# Editing a nanobody against the ribosomal silencing factor RsfS

The target is RsfS, a bacterial ribosomal silencing factor that dampens translation by keeping the two ribosomal subunits apart.

Target sequence: MQTKEKKFVTLPTVDKVKAIIGWLEEKKARDIVAYDLAGQSPFAEALVIVTAGSVRHGQSLADHMLAMCNENNYEYLRMEGYQTGQWILVDLNDIIVNVFQPETRGLFKLESLWAKAPVLHDGRGEAAGGDDDL

The site on RsfS is largely hydrophobic. It takes in helical residues L107, F108, L110, L113 and W114, strand residues W87, L89 and I96, and loop residues L37, F43 and A44, along with charged side chains such as R78 and K109.

Starting nanobody sequence: QVQLQESGGGSVQPGGSLTLSCAASGYSISDYSMGWFRQAPGKENEGVAAIQAGDDSTTYADSVKGRFTISRDNAKDTVYLRMNSLKPEDTAIYYCASVKYDTISLSPYMYWGQGTQVTVSS

This is the structural model for those sequences.
């Protein structure tokens, strides 16, 4: 097998955020919110916060995200909190993704730290009228 | 080395009270949000209570509201969970956690304790 220098995709961060949100939605992630960190921090361009329905579901979201990053040549740097699954951080270099259990998300309120950042996406409470809505 | 250590667990009859302590070493908790979590046998870990960095605002799981109180003593780097009116369903290993989100590095600093057992049985 010929080895070549691996080259990461050169898409704008906002387009990568849209793709990441799509990948999370494929796995039924809930309450996805994304913030624009440009002008807020020099170290990342976007922050994504999402809720999983269980520890295993959150681990599956993280696994799927890593697989899709590998397939699409998105850069992946590190992951933290996978084993406990209460708060999984996935560092994609310009994009930081946070996967929470519902109660942990409500207890630590990460969104409040970024209340003044521009919102790229807010899926909280939207499209909740699905098949199981009574 | 940064550590959280819980203490104060034990066995108590229904209706009893316990106070859990969680002591931090190797760092100051004043900039950290602190929380208590619990895991009953065969169940997933669940959040119980949190106290926010800065303003010390508190939140509680619905199952413990009115019975449990979280507090902190930053001078002692310790967070507490006072548990009143204990029920058998409160039986679990209780874990302390701390988190600070560094807005410069955009990294969470998260620490978990080793857990302390609370058993409520008649």

Numbering runs sequentially along each chain and follows no antibody scheme. All the structures and binding effects here are computed predictions, and nothing has been measured.

At the start, the nanobody's CDR3 lies across the target's aromatic and aliphatic side chains, its CDR2 meets L107, and its CDR1 touches F108. Framework residues take part too, notably nanobody F37. Each round edits the working design, meaning the best one so far, and is compared with it.

## Round 1: Q52V/L106N

With Q52V/L106N, predicted binding is weaker, so neither edit is kept. Nanobody Q52 in CDR2 hydrogen-bonds to the backbone of target L107, while L106 in CDR3 sits among target L37, S41, F43, A44 and W114. The variant cannot be placed reliably on the target. A polar asparagine probably suits those greasy surroundings poorly, but its effect cannot be separated from the valine's.

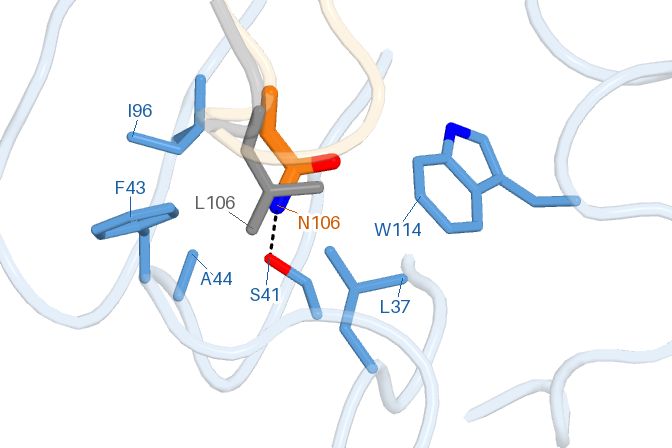
L106N beside target L37, S41, F43, A44, I96 and W114, with the old side chain in gray, the new one in orange and the target's residues in blue. The close-ups each come from a single predicted structure, whose polar contacts are dashed; the text counts only contacts that most of the models share.

## Round 2: S33G/Y101L

S33G/Y101L is predicted to weaken binding and is dropped. Nanobody S33 in CDR1 rests against target F108, and Y101 in CDR3 lies against target L110, L113 and W114. Glycine removes one side chain and leucine shortens the other, so lost packing is a reasonable guess, though there is no trustworthy model of the new complex.

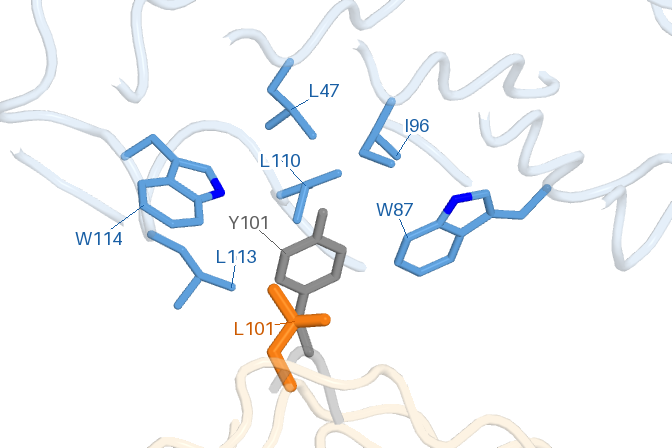
Y101L, overlaid on the earlier design's pose, near target W87, L110, L113 and W114.

## Round 3: S105T

The predicted effect of S105T is probably negative, and serine stays. Nanobody S105 in CDR3 only grazes target F43. Threonine adds a methyl group, but its placement is uncertain, and the contacts do not explain the result.

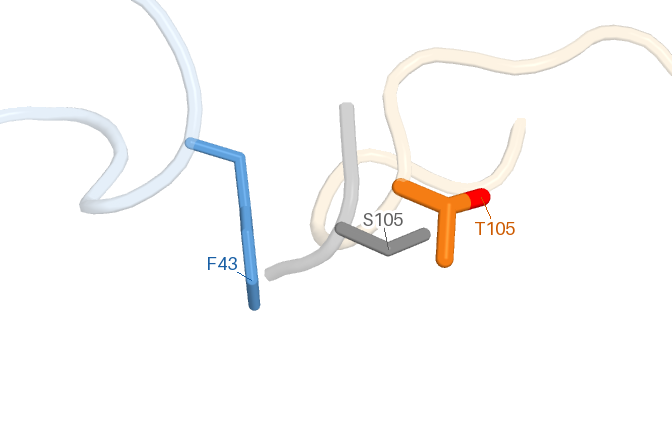
S105T next to target F43.

## Round 4: T59V

T59V gives weaker predicted binding and is set aside. Nanobody T59 in CDR2 leans on target L107. Valine has nearly the same shape, with a methyl in place of the hydroxyl. This suggests that a polar group is useful here, although the variant's contacts remain unresolved.

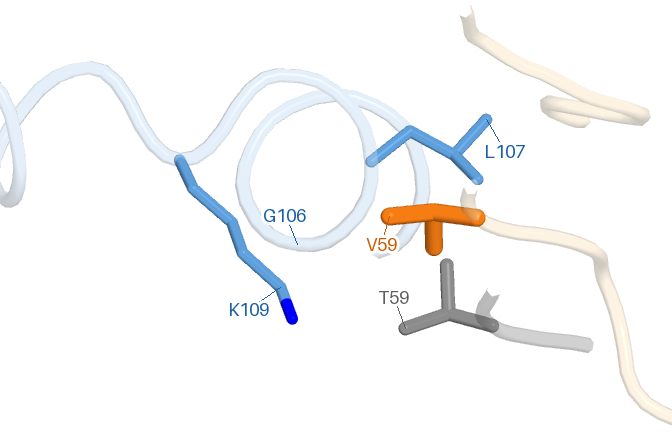
T59V with target G106, L107 and K109.

## Round 5: S33T

For S33T, predicted binding is probably weaker, leaving the working design unchanged. Nanobody S33 sits against target F108, where a branched side chain may be awkward to fit. Without a dependable structure for the variant, that is only a possibility.

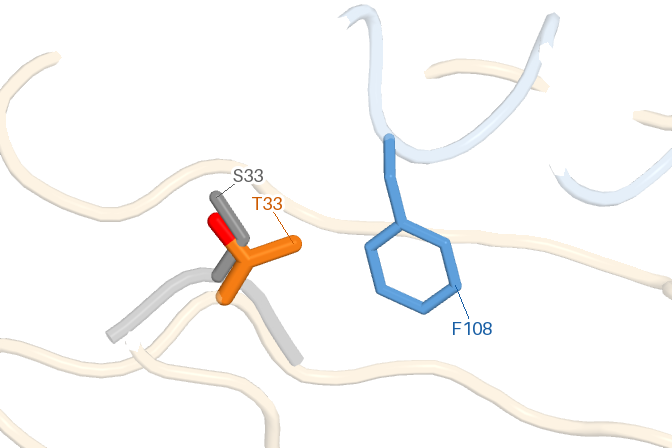
S33T beside target F108.

## Round 6: Q52F

Q52F has a negative predicted effect and is not kept. Phenylalanine cannot reproduce the hydrogen bond from nanobody Q52 to the backbone of target L107, and it brings a large, rigid ring. The bulk may be hard to accommodate, but no clear binding arrangement emerges to show it.

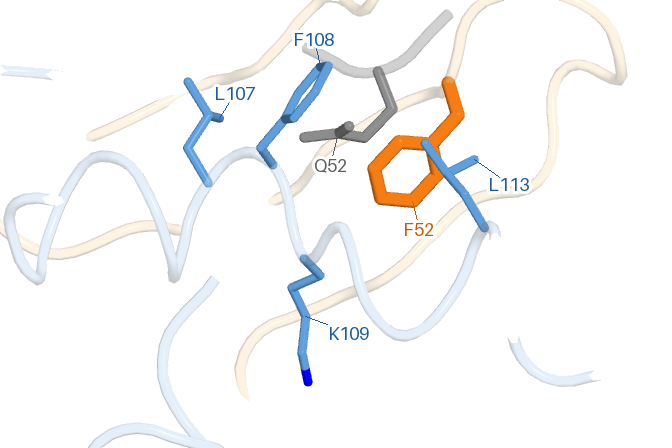
Q52F near target L107, F108, K109 and L113.

## Round 7: S105T/P108L

S105T/P108L is predicted to strengthen binding greatly, and both edits enter the working design. In CDR3, nanobody P108 touches target L89, whereas L108 reaches both L89 and W87. Nanobody T105 now settles against target F43, which serine only brushed.

The rest of the interface adjusts. Nanobody E44 gains contact with target S54, A50 meets target F108, and T59 hydrogen-bonds to the backbone of target L107. Meanwhile, nanobody F37 leaves target L107 and nanobody M110 leaves target W87.

Since S105T alone is probably unfavorable, the gain likely depends on P108L, by itself or together with the threonine. Leucine plausibly covers the hydrophobic strand surface better, and removing proline may let the loop relax.

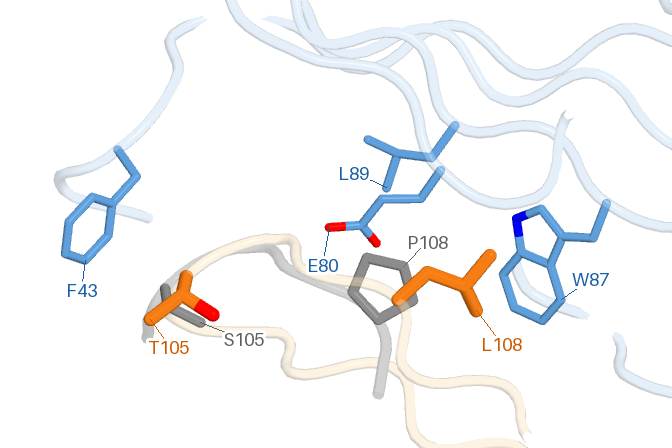
P108L and S105T with target F43, E80, W87 and L89.

## Round 8: T59N

With T59N, predicted binding is stronger, and the edit is carried forward. Both threonine and asparagine at this nanobody position hydrogen-bond to the backbone of target L107 and lie against L107 and K109. The amide may offer better bonding geometry, but the unchanged contacts do not account for the gain.

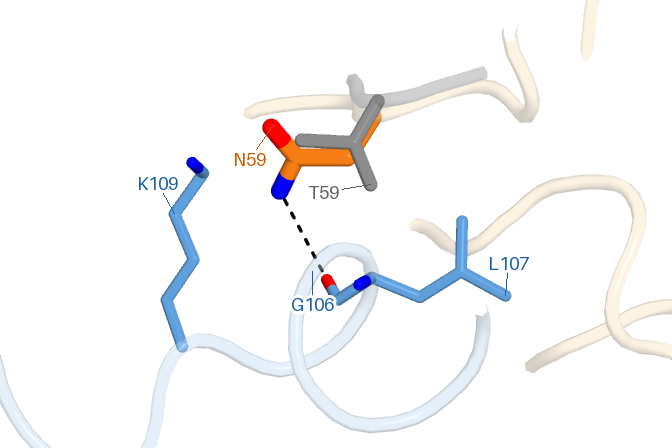
T59N beside target G106, L107 and K109.

## Round 9: V99M/L106I

The predicted effect of V99M/L106I is negative, so the pair is dropped. In CDR3, methionine keeps valine's contacts with target W87 and F108. Nanobody I106 retains target L37 and I96, adds S41 and hydrogen-bonds through its own backbone to R78, but loses A44 and W114. Nanobody Y101 also picks up target L89 and a hydrogen bond to target N98.

The new contacts may not repay the lost packing against A44 and W114, though the longer methionine could equally be responsible.

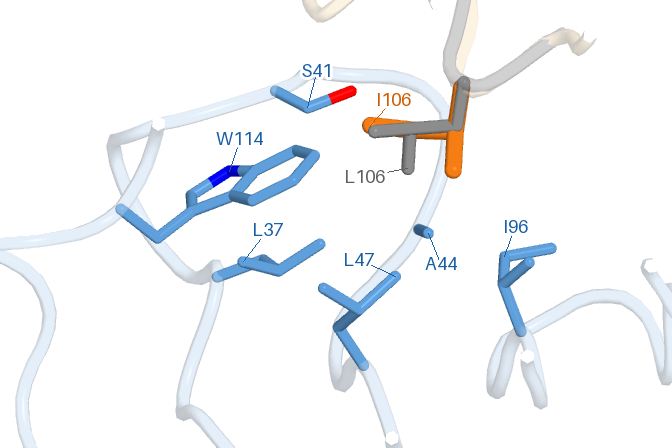
L106I among target L37, S41, A44, L47, I96 and W114.

## Round 10: Q52K

Q52K makes predicted binding much weaker, and glutamine stays. The side chain's hydrogen bond moves from the backbone of target L107 to that of F108, and nanobody I104 loses its backbone hydrogen bond to target S41. A positive charge near target K109 may be unfavorable, and the change in CDR3 suggests a wider disturbance.

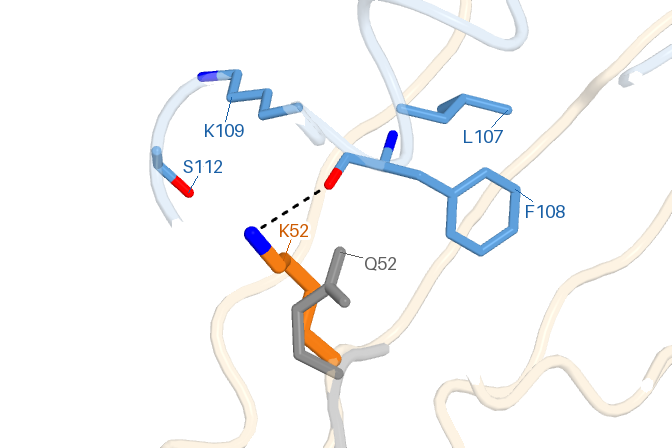
Q52K near target L107, F108, K109 and S112.

## Round 11: Q52I/N59E

Q52I/N59E leaves predicted binding about the same and is not adopted. Both nanobody positions give up their hydrogen bonds to the backbone of target L107. In exchange, I52 touches target F108, and E59 forms a salt bridge with target K109 while staying against L107. The gains and losses may roughly cancel.

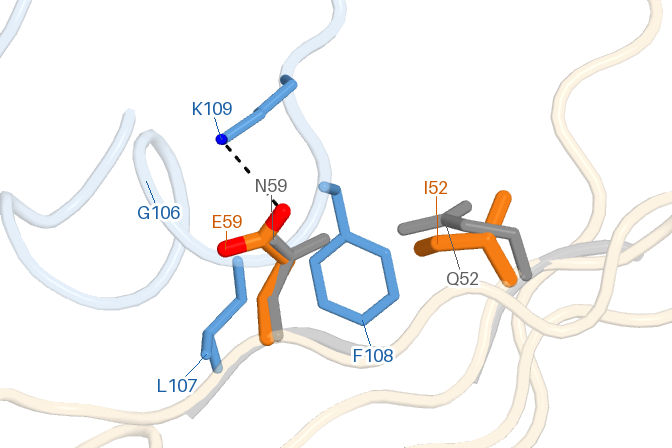
N59E and Q52I with target G106, L107, F108 and K109.

## Round 12: L106H/L108D

L106H/L108D is predicted to weaken binding sharply and is discarded. In the working design, nanobody L106 contacts target L37, A44, I96 and W114, while L108 covers target W87 and L89. The variant has no credible bound arrangement. Burying a polar ring and a carboxylate on these surfaces is likely costly, though the share of each is unknown.

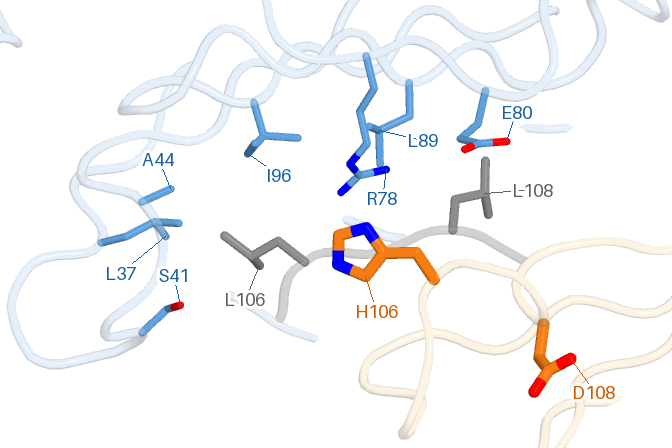
L106H and L108D, overlaid on the earlier design's pose, near target L37, A44, R78, E80, L89 and I96.

## Round 13: N59T/L108Y

With N59T/L108Y, predicted binding is far weaker, so the working design stands. Nanobody T59 still touches target L107 but loses the hydrogen bond and the K109 contact. Nanobody Y108 stays on target W87 and L89 and adds a hydrogen bond to the W87 backbone. Elsewhere, nanobody F37, E44 and A50 lose contact with target T104, S54 and F108, respectively.

Undoing T59N probably explains part of the loss. The larger tyrosine may also shift the nanobody out of position.

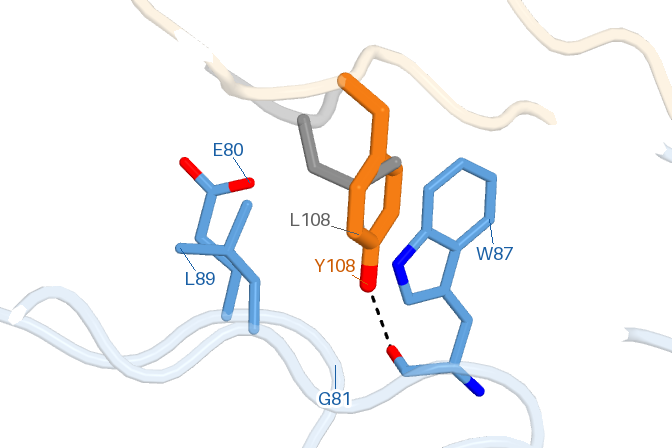
L108Y beside target E80, G81, W87 and L89.

## Round 14: S107T

S107T has a negative predicted effect and is left out. In the working design, nanobody S107 in CDR3 only skims target R78 and L89, and threonine skims R78 alone. Such light contacts explain little, but branching might strain the loop between the two leucines.

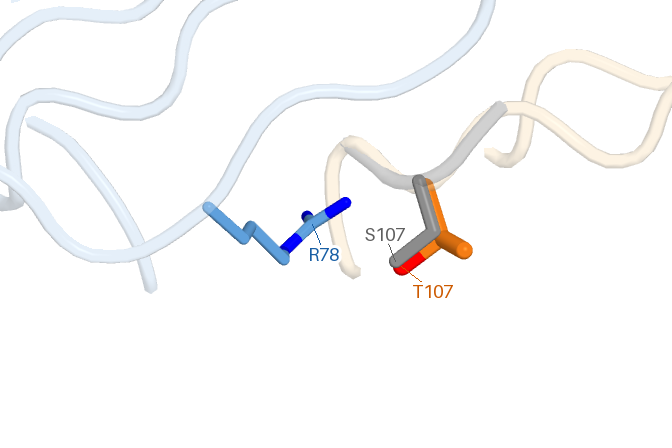
S107T next to target R78.

## Round 15: N59M

N59M is predicted to weaken binding greatly, and asparagine is retained. Methionine still lies against target L107 and K109, but the hydrogen bond to the L107 backbone disappears. Together with T59V, this suggests that hydrophobic contact alone is not enough at nanobody position 59.

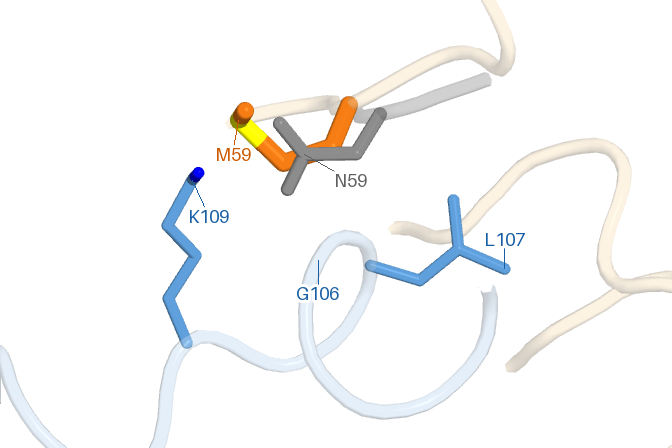
N59M with target G106, L107 and K109.

## Round 16: Q52V

After Q52V, predicted binding is essentially unchanged, and the working design keeps glutamine. Valine trades the hydrogen bond for a faint contact with target L107, while nanobody L106 gains contact with target F43. The Q52 hydrogen bond therefore seems dispensable here. That points toward L106N as the trouble in round 1, although the surrounding sequence differs.

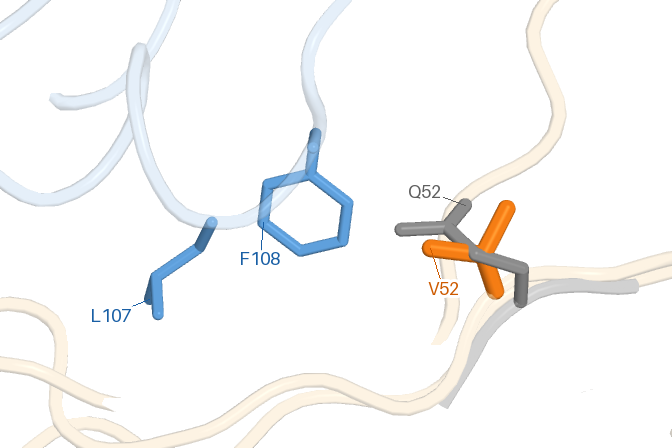
Q52V beside target L107 and F108.

## The resulting design: T59N/S105T/P108L

The best design is the one from round 8, carrying T59N/S105T/P108L. Its predicted binding is much stronger than the starting nanobody's, and its interface is modelled with moderate confidence.

Final sequence: QVQLQESGGGSVQPGGSLTLSCAASGYSISDYSMGWFRQAPGKENEGVAAIQAGDDSTNYADSVKGRFTISRDNAKDTVYLRMNSLKPEDTAIYYCASVKYDTITLSLYMYWGQGTQVTVSS

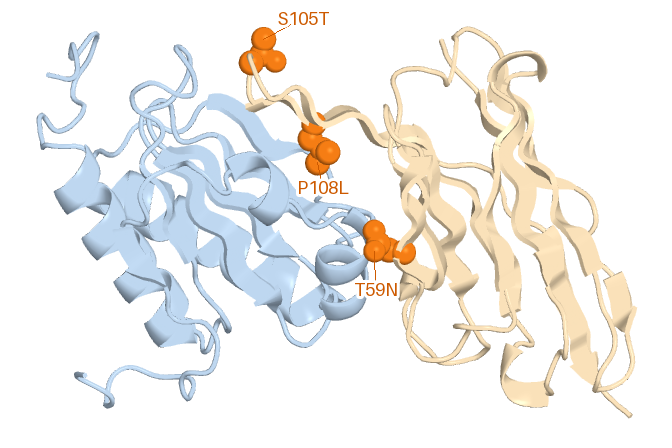
The whole final complex, with the target in pale blue, the nanobody in pale orange and the side chains changed by T59N/S105T/P108L as orange spheres.

## What RsfS wants from a binder

The predictions favor a hydrophobic CDR3 with closely fitting side chains. Nanobody L108 covers target W87 and L89, and L106 sits among target L37, A44, I96 and W114. Variants with polar or charged replacements fare worse, as do those with I106 or Y108, although each includes another edit. Around these leucines, nanobody V99 and Y101 meet target W87, T103 meets L113 and W114, and I104 and T105 meet F43. Framework residues F37, E44, N45 and W112 extend the interface but are untested.

In CDR2, the predictions favor a polar side chain at nanobody position 59, with asparagine bonding to the backbone of target L107. Glutamate paired with target K109 appears tolerable alongside Q52I, whereas valine and methionine are best avoided. Nanobody position 52 accepts glutamine or valine, while phenylalanine and especially lysine weaken predicted binding.

Serine remains the preferred choice at nanobody position 107 and, less certainly, at 33. Across the site, the predictions favor well-fitted hydrophobic packing supported by a polar contact from CDR2, and added hydrogen bonds do not appear to make up for disrupted packing.